Side-chain replacements in an antibody Fv against ribosomal protein S8

The target is archaeal 30S ribosomal protein S8: MIMVNTLADALNVIKNAERARQKEVIVSPASKLIQRVLRIFQQHAYIGEFERYDDGRQGKFKVALLGRINQCEALLRLNYKFEQYEELERRLLPAPGLGIIILTTNEGIMTMSEADEKGIGGITLAYVY

The starting antibody Fv has these heavy and light chains: VH: QVQLQESGPGLVKPSETLSLTCTVSGFSVDDYHWHWVRQAPGKGLEWLGVIVDEEVTNYNTPFTSRLTISVDTSKNQFSLKLSSVTAADTAVYYCARNDLGSLDHWGQGTLVTVSS VL: EIVLTQSPDFQSVTPKEKVTITCRASQSIRTSLHWYQQKPDQSPKLLIKHASTLESGIPSRFSGSGSGTDFTLTINSLEAEDAATYYCQQGKDMELTFGQGTKLEIK

Residues are numbered sequentially along each chain, not by an antibody scheme. Antibody residues are marked heavy-chain or light-chain, and all others belong to the target. Every structure and binding outcome here is computed, and none is measured.

At one side of the site, acidic heavy-chain residues meet the target's basic K32 and R77. In the middle, the third complementarity-determining regions of both chains, CDR-H3 and CDR-L3, converge on a target loop carrying N106 and E107. At the other side, the light chain lies against the stretches from N79 to E83 and from E117 to I123. Each mutant is built on the running best, initially the starting design, and compared with it.

The first mutant carries light-chain D93W in CDR-L3. The aspartate rests against K81, hydrogen-bonds to the backbone of G121, and uses its own backbone to bond with N79. Predicted affinity is lower with tryptophan, and the aspartate stays. The mutant cannot be placed reliably on the target, so there are no new contacts to inspect. A bulky ring may fit poorly where a short acid sits beside a lysine.

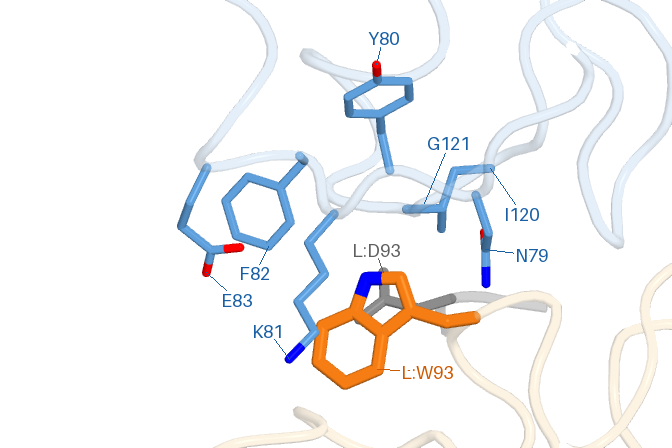
Light-chain D93W near target N79, K81 and G121, with the old side chain gray, the new one orange and target residues blue. In every panel, a dashed line is a polar contact in that particular model; a bond that most other predictions lack is treated as absent in the text.

Heavy-chain H33K, in CDR-H1, replaces a histidine that only grazes T104 and T105. Predicted affinity is about the same, so the replacement is not kept. The lysine hydrogen-bonds to the T105 backbone and leans on N106, while heavy-chain E55 loses its contacts with N5 and the T6 backbone. The gains and losses plausibly cancel.

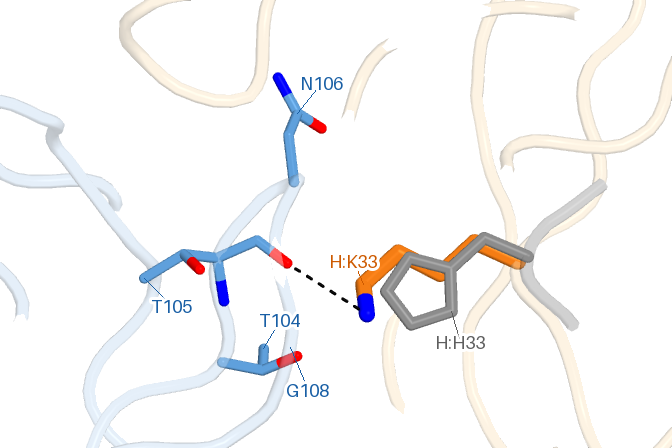
Heavy-chain H33K beside target T104, T105 and N106.

Light-chain D93Y returns to the aspartate that touches N79, K81 and G121. The result is lower predicted affinity, and the running best is unchanged. Again, no dependable bound structure emerges. Tyrosine offers a hydroxyl, but like tryptophan it adds bulk and removes a negative charge, and either change could be responsible.

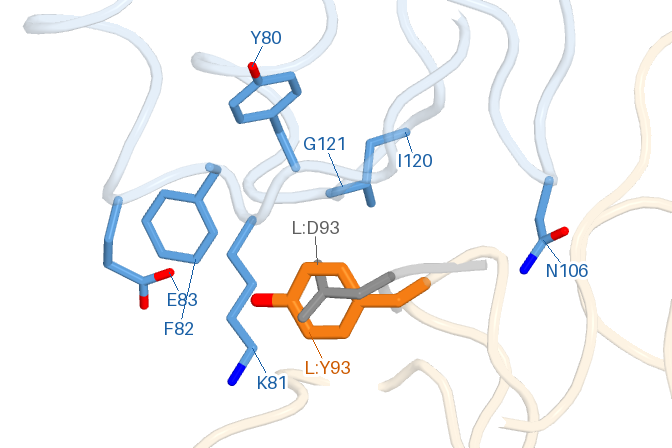
Light-chain D93Y with target K81, F82, E83 and G121.

In CDR-L1, light-chain S32L puts leucine in place of a serine that scarcely reaches E107 and I120. Predicted affinity hardly moves, and serine is retained. The leucine packs against I120, and light-chain H50 gains a hydrogen bond to E107, but heavy-chain L100 loses contact with that glutamate. The added hydrophobic contact seems too modest to shift the balance.

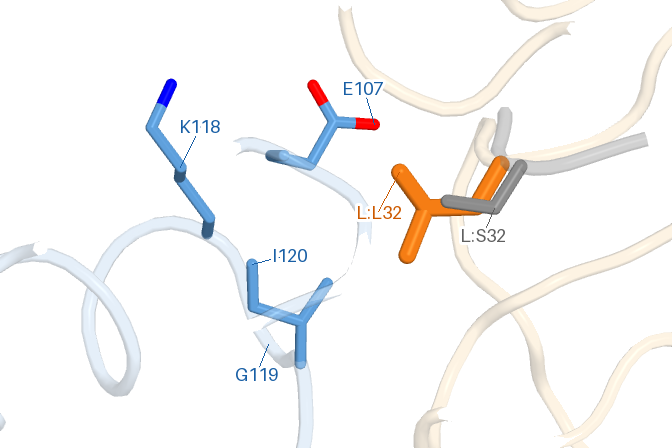
Light-chain S32L next to target E107 and I120.

Light-chain S32Y replaces the same serine, with its marginal contacts to E107 and I120. Predicted affinity is far higher, and this mutant becomes the running best. The tyrosine lies against E107, K118 and I120 and hydrogen-bonds to the K118 backbone. Light-chain H50 now bonds to and packs against E107, while heavy-chain L100 lets go of it. Much of that rearrangement also occurs with leucine, so the gain probably comes from the tyrosine itself. Its ring can cover the nonpolar parts of three side chains while its hydroxyl finds a polar partner.

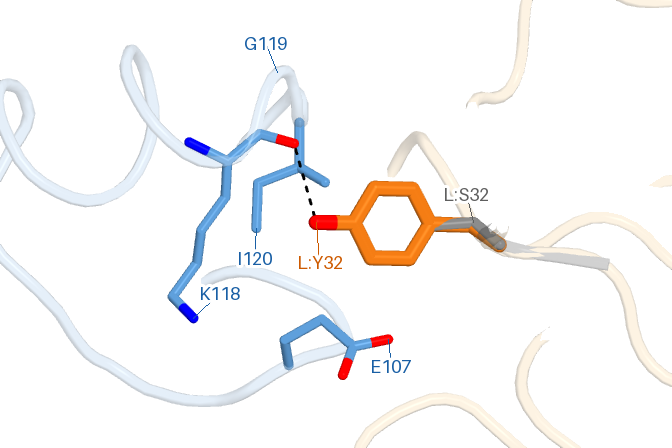
Light-chain S32Y among target E107, K118 and I120.

Heavy-chain E55G, in CDR-H2, removes a glutamate that hydrogen-bonds to T6, touches L33 and forms a salt bridge with R77. Predicted affinity is higher, and the glycine joins light-chain Y32 in the running best. The glycine makes no lasting target contact. Around it, heavy-chain H33 and D53 gain hydrogen bonds to T104, and heavy-chain D31 packs against K32. Heavy-chain D30 releases K32 and R36, and heavy-chain N58 releases I123. The benefit is probably indirect: glycine may let the loop settle differently, or ease repulsion within a run of three acidic residues.

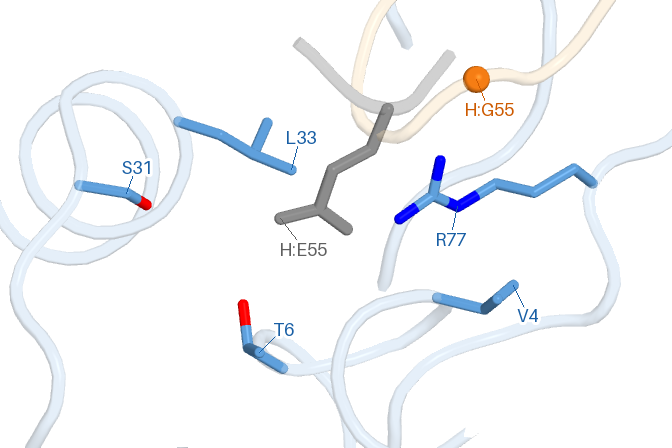
Heavy-chain E55G near target T6, L33 and R77.

The neighboring glutamate changes in heavy-chain E54P. In the running best, it touches N5 and L33, hydrogen-bonds to the T6 side chain and the backbones of T6 and L7, and pairs with the charge of R77. Proline gives lower predicted affinity and is set aside. It only brushes R77, and both heavy-chain hydrogen bonds to T104 disappear, although heavy-chain D30 and V52 pick up contacts. A carboxylate suits the exposed backbone NH groups at the start of a helix, where T6 and L7 sit, so losing it is the likely cost. Proline may also constrain the loop.

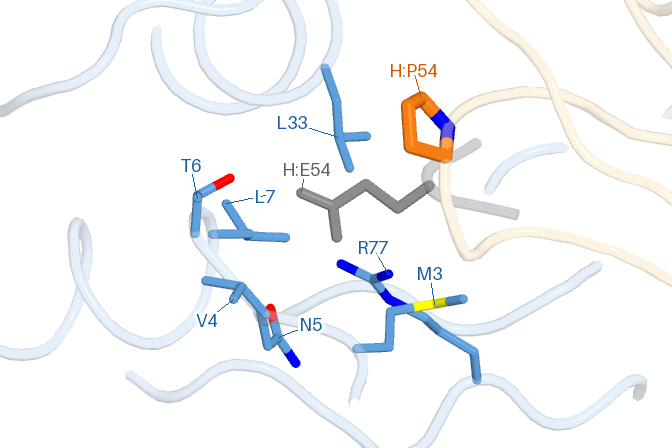
Heavy-chain E54P with target N5, T6, L7, L33 and R77.

Light-chain L96V shortens a CDR-L3 leucine that makes only glancing contact with N106. This mutant has lower predicted affinity, so leucine remains. Valine has no consistent contact with the target. Elsewhere, light-chain D93 trades its salt bridge to K81 for simple packing, heavy-chain H33 loses its bond to T104, and a few other contacts shift. The direct contacts do not explain the result, though the leucine may help support the surrounding loops.

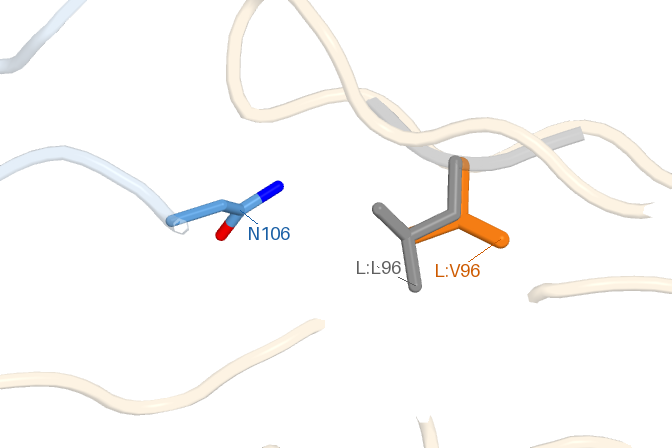
Light-chain L96V beside target N106.

Heavy-chain N58L changes a CDR-H2 asparagine that is just within reach of N79. Predicted affinity comes out higher, and the replacement is carried forward in the running best. Leucine packs against N79, with no other contacts changing. A nonpolar side chain can rest against a polar residue, and it probably costs less to withdraw from water than an amide with no hydrogen bond to the target.

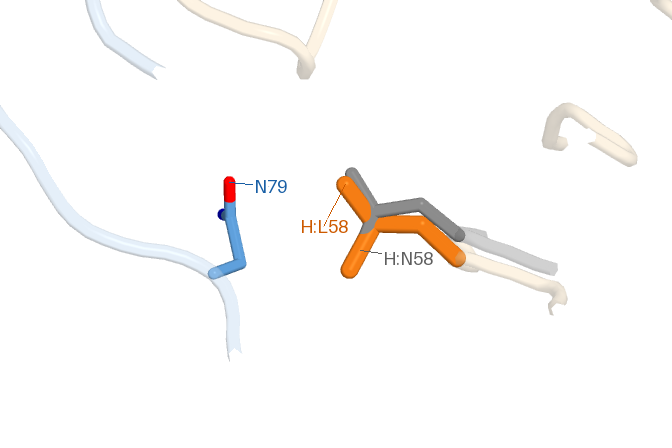
Heavy-chain N58L beside target N79.

Heavy-chain E54K reverses the charge of the glutamate that bonds with T6, L7 and R77 and now touches V4 as well as N5 and L33. Predicted affinity is lower, and the glutamate is kept. Lysine touches only M3. Heavy-chain D53 takes up a salt bridge with R77 but loses its contacts with L33 and T104. A positive charge is presumably unwelcome beside an arginine and the start of a helix. Together with the proline mutant, this suggests that the acid itself matters.

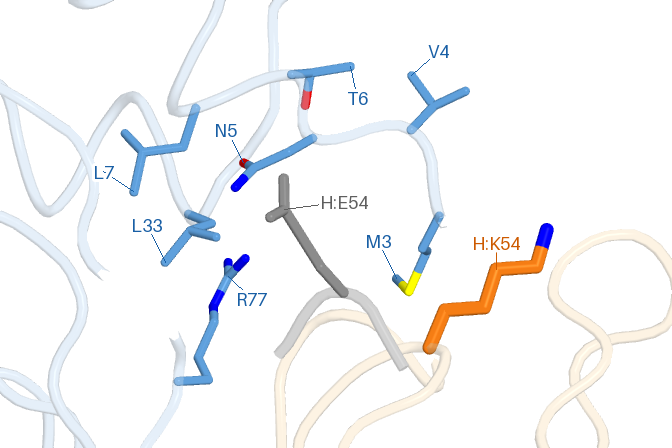
Heavy-chain E54K near target M3, T6, L7 and R77.

In CDR-H3, heavy-chain G101Y adds a ring to a glycine whose backbone hydrogen-bonds to the backbone of N106. Predicted affinity is far lower, and the running best stands. Tyrosine preserves that bond and presses against E107, but heavy-chain N98 loses its bond to the N106 backbone, and light-chain E95 loses its bond to N79. There may be too little room for a side chain without disturbing the neighbors.

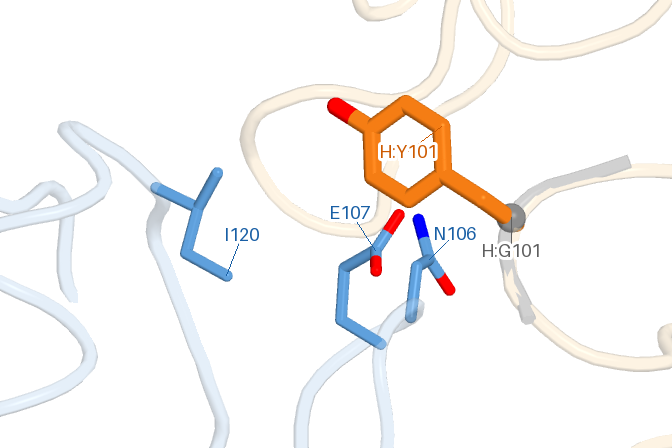
Heavy-chain G101Y with target N106, E107 and I120.

Heavy-chain G101E puts a flexible acid in place of the same glycine, the backbone partner of N106. It too gives much lower predicted affinity and is dropped. The glutamate touches N106 and E107, but the backbone hydrogen bond is gone, and its negative charge lies close to that of E107. Repulsion probably adds to the crowding.

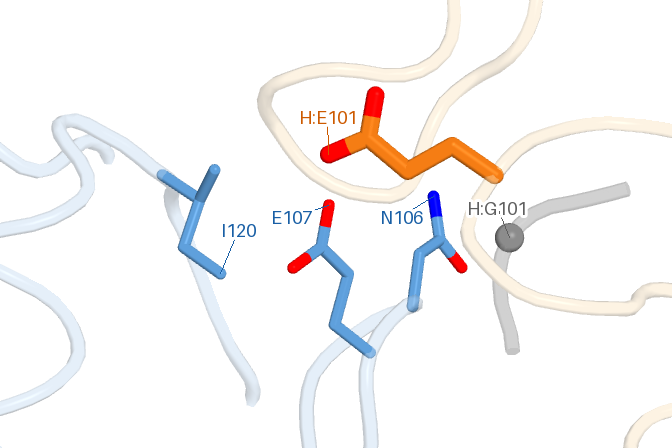
Heavy-chain G101E next to target N106 and E107.

With heavy-chain G101F, the glycine bonded to N106 becomes a wholly nonpolar aromatic residue. Predicted affinity is again far lower, and glycine stays. Phenylalanine keeps the backbone bond and contacts N106, E107 and I120. However, light-chain Y32 loses its packing against E107 and K118, and light-chain H50 loses its bond to E107. The ring appears to compete for surface that the light chain already uses. All three replacements add contacts at this position while lowering predicted affinity, which points to size as their shared problem.

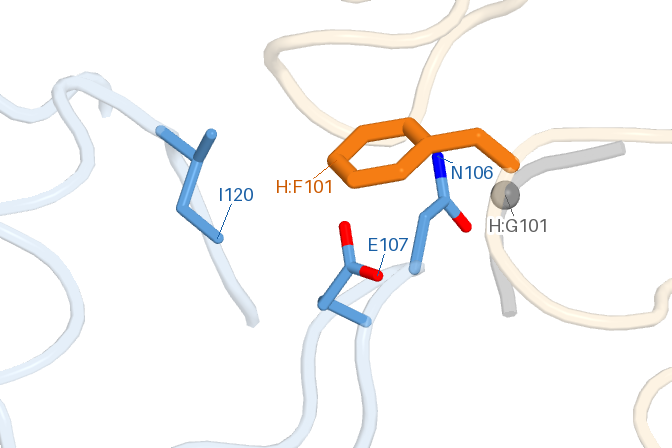
Heavy-chain G101F among target N106, E107 and I120.

Light-chain R30K, in CDR-L1, replaces an arginine that lies along K118 and hydrogen-bonds to the backbones of E117 and K118. Predicted affinity is essentially unchanged, and the running best keeps its arginine. Lysine retains the charge, the packing and the bond to E117, which suggests that the lost bond to K118 contributes little.

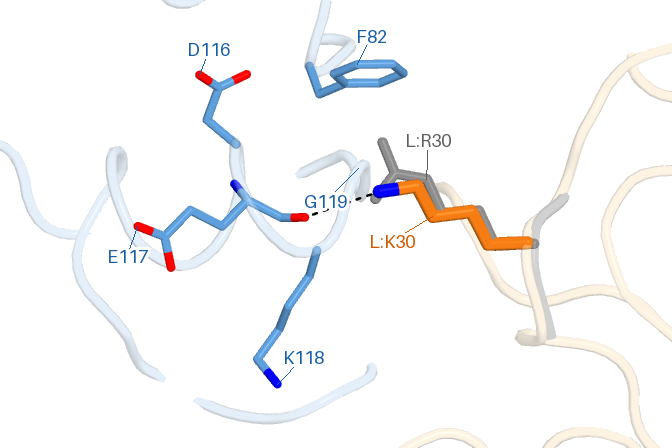
Light-chain R30K near target E117 and K118.

The best design overall combines light-chain S32Y with heavy-chain E55G and N58L: VH: QVQLQESGPGLVKPSETLSLTCTVSGFSVDDYHWHWVRQAPGKGLEWLGVIVDEGVTLYNTPFTSRLTISVDTSKNQFSLKLSSVTAADTAVYYCARNDLGSLDHWGQGTLVTVSS VL: EIVLTQSPDFQSVTPKEKVTITCRASQSIRTYLHWYQQKPDQSPKLLIKHASTLESGIPSRFSGSGSGTDFTLTINSLEAEDAATYYCQQGKDMELTFGQGTKLEIK

Its predicted affinity is far higher than that of the starting design, and its interface is modelled with confidence.

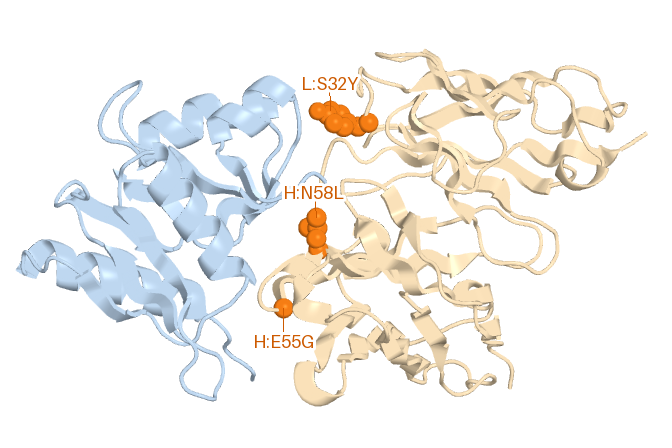
The whole final complex, with the target pale blue, the antibody pale orange and the side chains that differ from the start as orange spheres.

Against this target, the predictions favor a close fit around N106, held largely through backbone hydrogen bonds involving heavy-chain N98 and G101 and light-chain G91 and D93. Beside that center, they favor tyrosine at light-chain 32 to span E107, K118 and I120, where leucine brings no gain. In CDR-H2, they favor an acid at heavy-chain 54 facing T6, L7 and R77, glycine at heavy-chain 55, and leucine at heavy-chain 58 against N79. Lysine is tolerated at light-chain 30 and, at least in the starting design, at heavy-chain 33.

The predictions argue most strongly against a large side chain at heavy-chain 101. They also disfavor aromatic rings in place of light-chain D93, proline or a positive charge at heavy-chain 54, and shortening light-chain L96 to valine. On this surface, added bulk is expected to help where it reaches unused target surface and leaves the hydrogen bonds around N106 and E107 intact.